# Shaping a nanobody against a Lactobacillus Tad2 protein

A tryptophan, sitting with two tyrosines on the target's strands, was the landmark of this site. Around that aromatic patch lay charged loops and a helix rich in aliphatic side chains. The target was a Thoeris anti-defense Tad2 family protein from Lactobacillus, possibly just one domain of it, and the binder was a nanobody.

Target sequence: MDKDMGINQAAKKAFQKDCYIQRKSKKDSDIVFYPTNSPSHIEIWSMKKEKMIMPNWNPKLDDLVATDWQLIKKESDPIKRVLSKIIN

Starting nanobody: EVQLVESGGGLVQTGDSLRLSCAASGSINISLSVAWFRQAPGKQRELVARVDDDGSTEYADFAKVRFTISRDTAKQTVYLQMSSLRPEDTAVYYCAVLRIRGDYWGQGTQVTVSS

In silico complex, binder last:
Amino acid sequence: MDKDMGINQAAKKAFQKDCYIQRKSKKDSDIVFYPTNSPSHIEIWSMKKEKMIMPNWNPKLDDLVATDWQLIKKESDPIKRVLSKIIN
Amino acid sequence: EVQLVESGGGLVQTGDSLRLSCAASGSINISLSVAWFRQAPGKQRELVARVDDDGSTEYADFAKVRFTISRDTAKQTVYLQMSSLRPEDTAVYYCAVLRIRGDYWGQGTQVTVSS
């Protein structure tokens, strides 16, 4: 789908589509990144736990120059999340 | 600023139709998961209709035949077409845009259906 994506393109698309980014070389990792335009900058998330681990990801040079970034969609249904808050 | 604004509510009679509108401003992306909820006095807020980012829709049982959710991304507007309205549809109707980091909600629009 989106081959040869650098971090600038990947982050922009992920922000627009409300999804995560991850290096293809790290596809088996539970760690994904969530771009924001907020004081949290780019957040580090766990896909399995569906929660933020840490704000303000500090990328290495290899991450900044990599071209194997891909978009990763969220796993849970957002309506179920909202309904669980209403019921509780 | 970033906001959702509902409109199109009002006082109508049983059997009437209404179209609710939800205008999104700022950076809100209505191509994501969007939904209409409603809340009658003394009751919990409940799902009316949803449309997901892939275009699939889901309706509450009371809405399946009578209501239709849609969106127009060019106008940045989400709609709820309501037909065959009944007094039990009386509620404040809210639109929402759902995101990983937090949901946007409108202030709501009152729909009152008299018998």

All structures and effects of sequence changes here were computed, not measured. Numbering runs sequentially along each chain, without an antibody scheme. Each variant was built from the working design, meaning the best one up to that point.

## The CDRs across the helix and strands

The first variant, S to I at position 33 with R to L at position 50, left the nanobody's predicted hold on the target looser than at the start. Binder S33 in CDR1 had only grazed target P78, while R50 in CDR2 had formed a salt bridge with target D77 and rested against I79. Leucine could not supply that charge, and isoleucine added bulk near the helix. The variant could not be placed reliably, so the cause stayed open, and both changes were dropped.

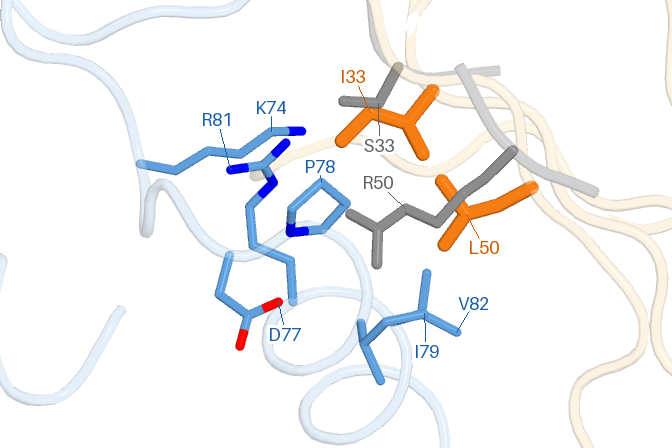
R to L at position 50 and S to I at position 33 near target D77, P78 and I79, with old side chains gray, new ones orange and target residues blue. These views use one predicted model apiece and draw its polar contacts as dashes; the discussion ignores those that don't recur across predictions.

Changing L to R at position 32 and R to M at position 101 reduced predicted engagement. Binder L32 had leaned on target K17 and D18. Binder R101 in CDR3 had lain against target Y34 and T36, with a hydrogen bond to S40 and a salt bridge to E43. No dependable complex emerged. Methionine could not replace those polar bonds, and an arginine beside target K17 may have been repelled. The starting sequence remained the working design.

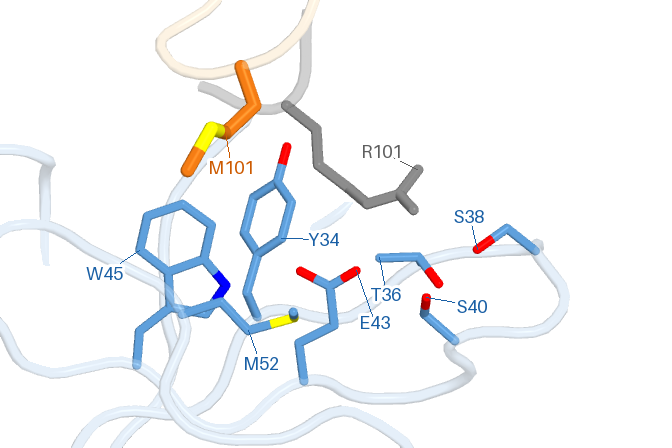
R to M at position 101, overlaid on the earlier design's pose, near target Y34, T36, S40 and E43.

The variant with I to L at position 100 and R to G at position 101 was the stronger predicted binder, and it became the working design. Binder L100 kept the backbone hydrogen bond to target D18 and the contacts with D18, Y20 and Y34, while trading W45 for C19 and E75. Binder G101 gave up all of arginine's side-chain interactions, but its backbone hydrogen-bonded to target Y34. Binder R99 gained a hydrogen bond to the same tyrosine.

In CDR1, N29 exchanged its bond to the target Q16 backbone for contact with F15, and binder L32 lost touch with target K17. Removing the long arginine may have let CDR3 settle against the aromatic patch, though the leucine's share of the gain could not be separated.

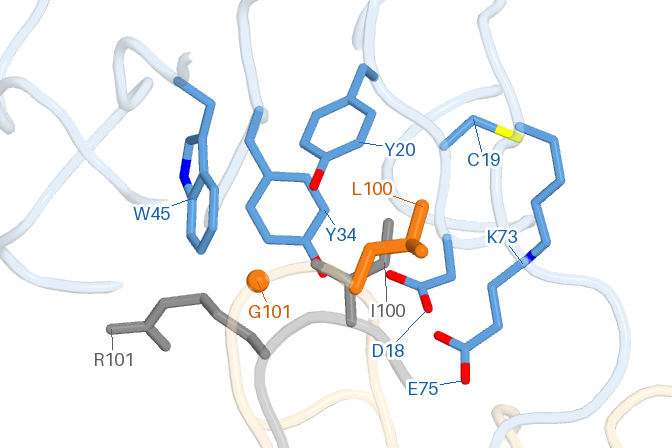
I to L at position 100 and R to G at position 101 among target D18, C19, Y20, Y34, W45 and E75.

## CDR2 and the middle of CDR3

G to D at position 55 with L to I at position 98 loosened the modelled hold, and neither was kept. Binder position 55 made no consistent target contact in either form, and I98 touched the same target residues as L98 had: P78, I79 and V82. The contacts did not explain the loss.

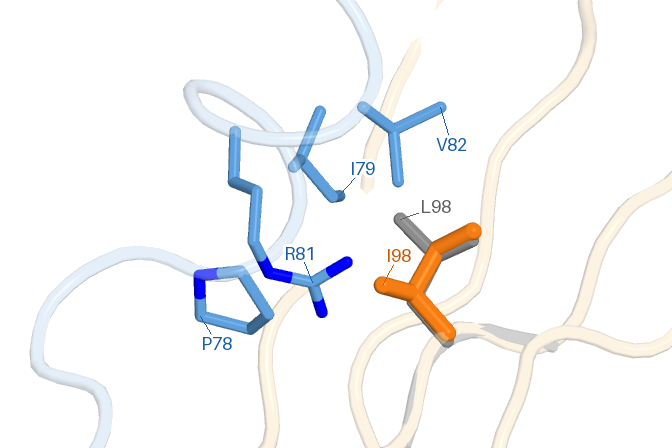
L to I at position 98 beside target P78, I79, R81 and V82.

Predicted engagement fell sharply with R to V at position 50 and G to M at position 101. Binder R50 had contacted target D77 and I79, and the G101 backbone had bonded to target Y34. The variant had no trustworthy placement to compare. Valine offered less reach and no charge, while methionine may have crowded a loop arranged around glycine. Both changes were discarded.

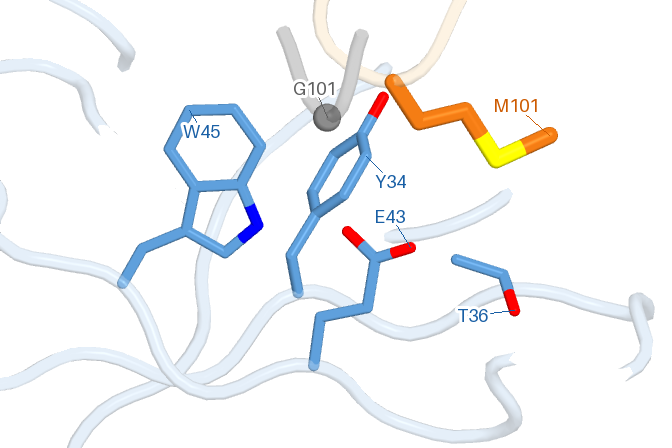
G to M at position 101 near target Y34, T36, E43 and W45.

T to I at position 57 with L to P at position 100 gave a far weaker predicted binder, which was set aside. Binder T57 had made no lasting target contact, whereas L100 had been nestled among the target's tyrosines and loops. Proline lacks a backbone NH and restricts the chain, so it plausibly disturbed both that fit and the bond to target D18. This remained an inference, since the changes came together and the new complex was uncertain.

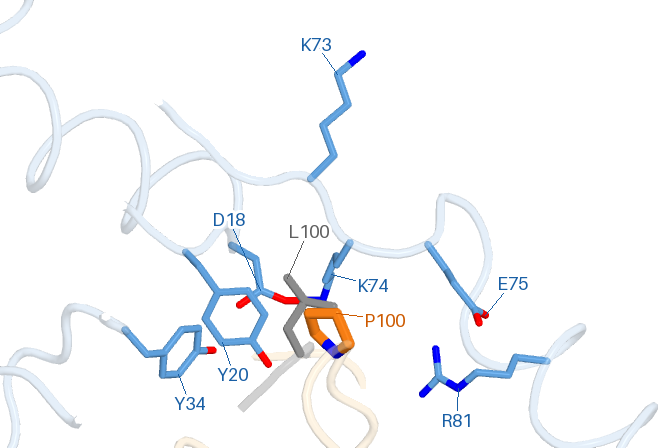
L to P at position 100 near target D18, Y20, Y34 and E75.

R to W at position 99 with L to I at position 100 left the computed hold much looser, and the working design stood. Binder R99 had hydrogen-bonded to target Y34 and, through backbone, to R81, while binder L100 had anchored at target D18. No credible arrangement was found for the variant. Isoleucine had fitted at position 100 in the starting design, which cast suspicion on the bulky tryptophan, but that fit had been next to R101 and might not have carried over to glycine.

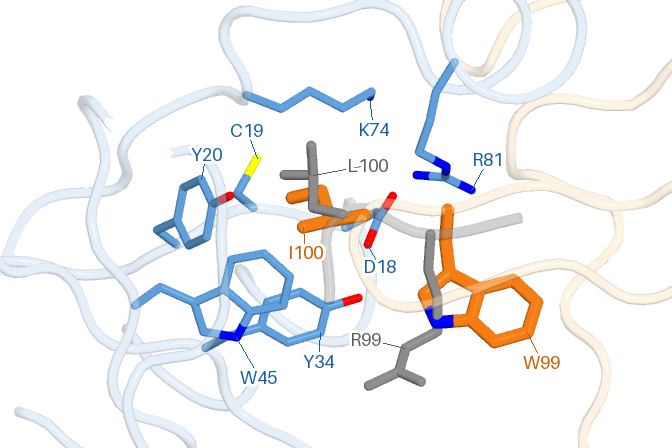
R to W at position 99 and L to I at position 100 near target D18, Y20, Y34 and R81.

## The CDR1 edge

The effect of S to Y at position 27 with R to K at position 50 was about neutral for predicted engagement. Binder S27 had only brushed target F15 and N37, and the larger Y27 lay against target N37, S38 and P39. Binder K50 still touched target I79 but made no salt bridge to D77, and binder L100 lost its contact with target C19. The gains and losses may have cancelled, or each may have mattered little. Neither change was carried forward.

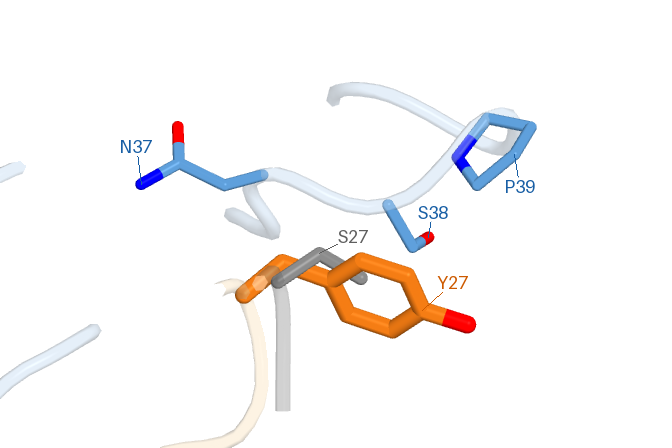
S to Y at position 27 beside target N37, S38 and P39.

The variant with S to N at position 27 and G to Y at position 101 was expected to bind far more weakly and was dropped. Its position on the target was unresolved. Binder S27 had been peripheral, so the likelier problem was a large ring where G101 had brought its backbone up to target Y34. That reading matched the earlier methionine result.

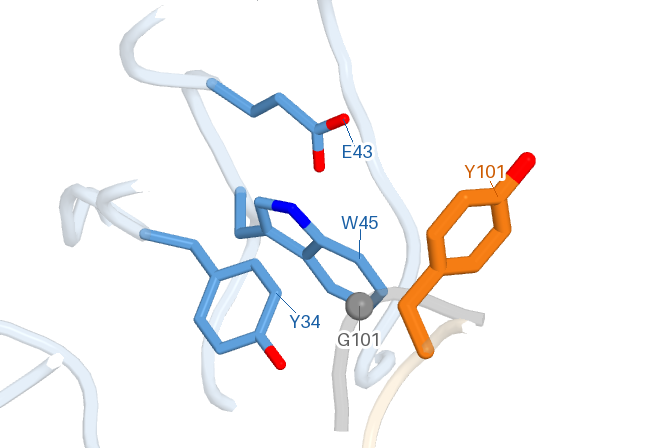
G to Y at position 101 near target Y34, E43 and W45.

## The base of CDR3 and the target helix

Combining G to D at position 55, L to I at position 98 and D to V at position 103 made the predicted hold far looser, and the set was not kept. Binder L98 had sat on the target helix, where binder D103 had formed a salt bridge with target R81. The first two changes had already been unfavorable as a pair, and adding valine deepened the loss. Losing the bridge may have been costly in this background, though there was no reliable structure to check.

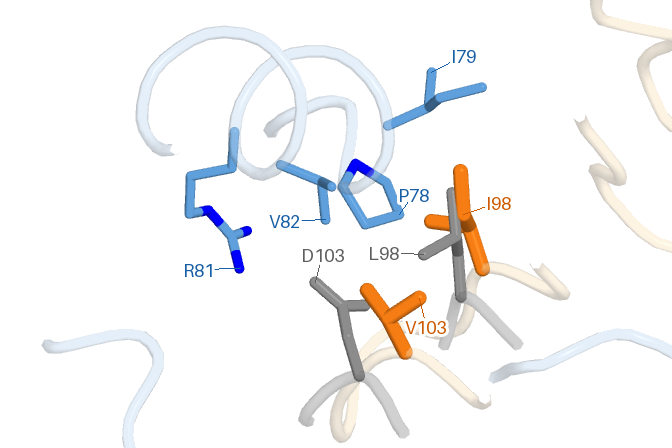
L to I at position 98 and D to V at position 103 near target P78, I79, R81 and V82.

S to M at position 33, D to N at position 52 and D to V at position 103 together reduced modelled engagement, leaving the working design unchanged. Binder S33 had scarcely reached target P78, and binder D52 had no regular partner on the target. The clearest chemical loss was again the charge facing target R81, but the variant's placement was too uncertain to assign blame.

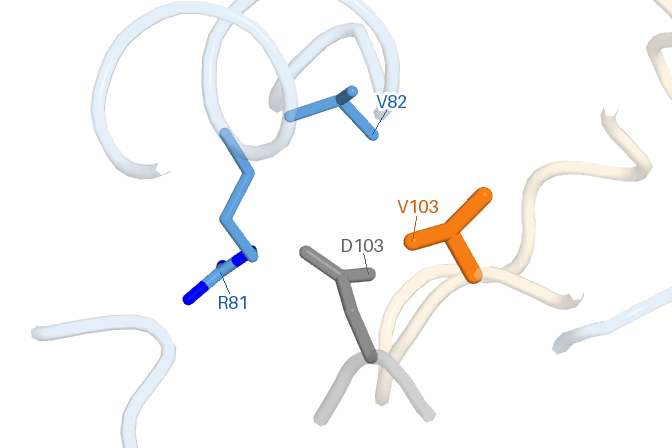
D to V at position 103 beside target R81 and V82.

S to M at position 33, L to I at position 98 and D to V at position 103 together gave a far stronger predicted binder, which became the working design. Binder M33 now rested on target P78. Binder I98 touched only target V82, giving up P78 and I79, and binder V103 joined it on V82 in place of the salt bridge to R81. Framework F37 shifted from target V82 and I86 to I79 and L83. Binder N29 left target F15 and regained its bond to the Q16 backbone.

Each of these changes had already appeared in a losing variant. One reading was that methionine covered the proline that position 98 had vacated, letting the nonpolar side chains settle on the helix as a group. The absence of the changes at positions 52 and 55 could also have mattered, so the credit belonged to the combination.

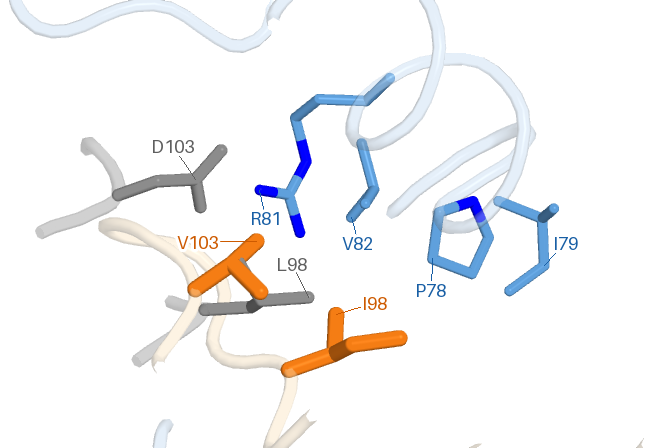
L to I at position 98 and D to V at position 103 alongside target P78, I79, R81 and V82.

L to K at position 32, R to K at position 50 and I to K at position 98 left the expected hold much looser, and all were discarded. Binder L32 had lain against target K17 and D18, R50 against target I79, and I98 against target V82. The variant found no convincing fit. Lysine at position 50 had been tolerated in an earlier pairing, so the likelier costs were a charge against the nonpolar helix and another beside target K17.

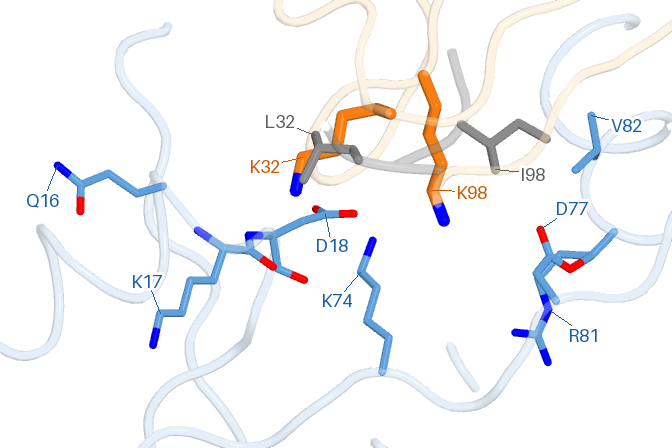
I to K at position 98 and L to K at position 32 near target K17, D18, R81 and V82.

## The target loops around D18 and K73

Computed engagement dropped steeply with L to V at position 100 and G to F at position 101, so neither was kept. Binder L100 had by then reached target D18, C19, Y20, Y34, K73 and E75, with binder G101 still bonded to Y34. The new contacts could not be read with confidence. Valine was probably too short to fill the leucine's space, and phenylalanine may have crowded the loop, as suspected for methionine and tyrosine.

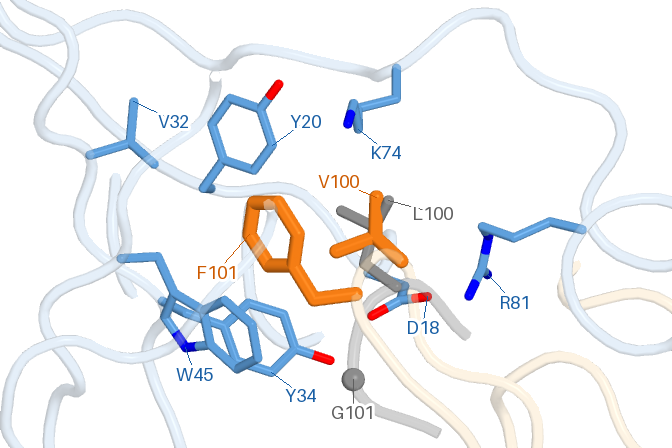
L to V at position 100 and G to F at position 101 near target D18, Y20, Y34 and W45.

The variant with N to S at position 29 and D to Y at position 53 was a much weaker binder in the prediction and was set aside. Binder N29 had hydrogen-bonded to the target Q16 backbone, whereas the shorter serine made no stable contact. Binder D53 had formed a salt bridge with target K73, but tyrosine only skimmed K17 and K73. Binder R99 also moved from target D18 onto Y34. The loss of both polar anchors offered a reasonable explanation, without showing which mattered more.

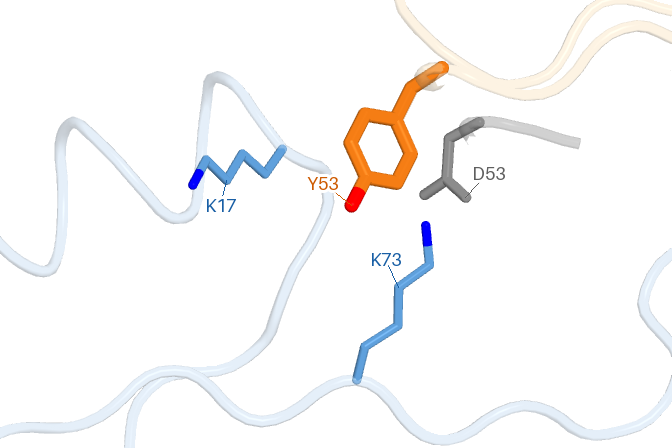
D to Y at position 53 beside target K17 and K73.

N to Y at position 29, L to A at position 32 and M to I at position 33 greatly loosened the predicted hold and were not kept. Binder Y29 lay against target Q16 without the hydrogen bond. Binder A32 hardly reached target Q16 and D18, where leucine had rested on K17 and D18, although binder I33 still met target P78.

Elsewhere, binder D53 lost its bridge to target K73, and L100 lost target C19 and E75. Binder F37, R50 and I98 gained contacts with target I86, D77 and P78, respectively. The nanobody seemed to have shifted toward the helix at the expense of the loops.

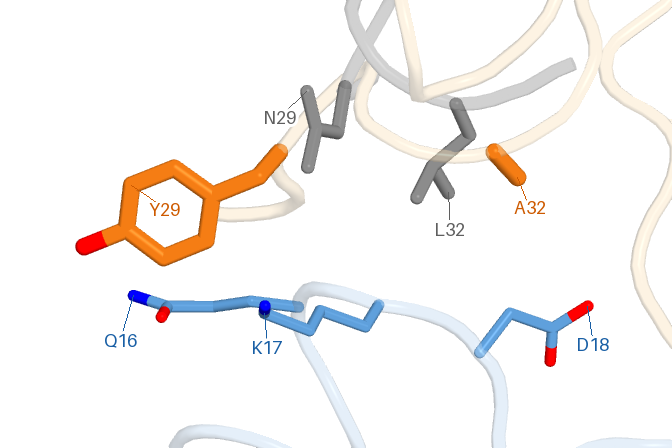
L to A at position 32 and N to Y at position 29 near target Q16, K17 and D18.

## The whole interface

The best design overall carried S to M at position 33, L to I at position 98, I to L at position 100, R to G at position 101 and D to V at position 103. It was predicted to bind far better than the start, with a confidently modelled interface.

Final nanobody: EVQLVESGGGLVQTGDSLRLSCAASGSINISLMVAWFRQAPGKQRELVARVDDDGSTEYADFAKVRFTISRDTAKQTVYLQMSSLRPEDTAVYYCAVIRLGGVYWGQGTQVTVSS

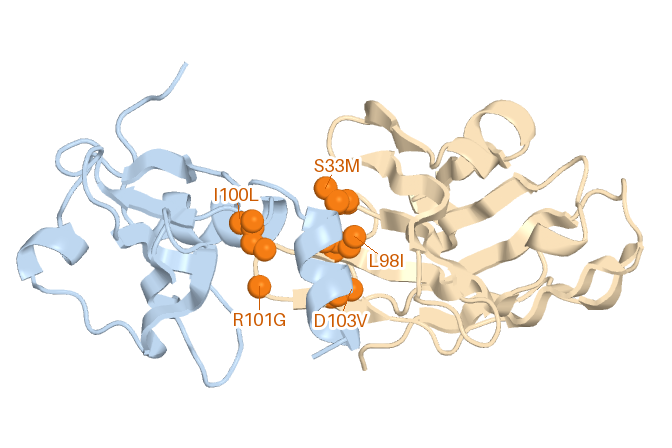
The final complex, with the target pale blue, the binder pale orange and side chains that differ from the start as orange spheres.

On the target helix from P78 to I86, the predictions favored a largely nonpolar binder surface. M33, I98 and V103 supplied it as a set, supported by framework F37, L47 and W105, with R45 and R50 also lying against the helix. At the target's Y20 and Y34, they favored leucine at binder position 100 followed by glycine, with backbone hydrogen bonds to target D18 and Y34 and another from binder R99 to target R81. Around the rim, the preferred design kept an amide at position 29 for the target Q16 backbone, a leucine at 32 against target K17 and D18, and an acid at 53 for target K73.

The predictions disfavored variants that put bulk in place of G101, proline or valine at 100, tryptophan at 99 or positive charge at 32 or 98, and those that removed the rim anchors, although each of these was tested alongside other changes. The best design did without the starting salt bridges to target E43, D77 and R81, relying more on backbone hydrogen bonds and nonpolar side chains that fitted together.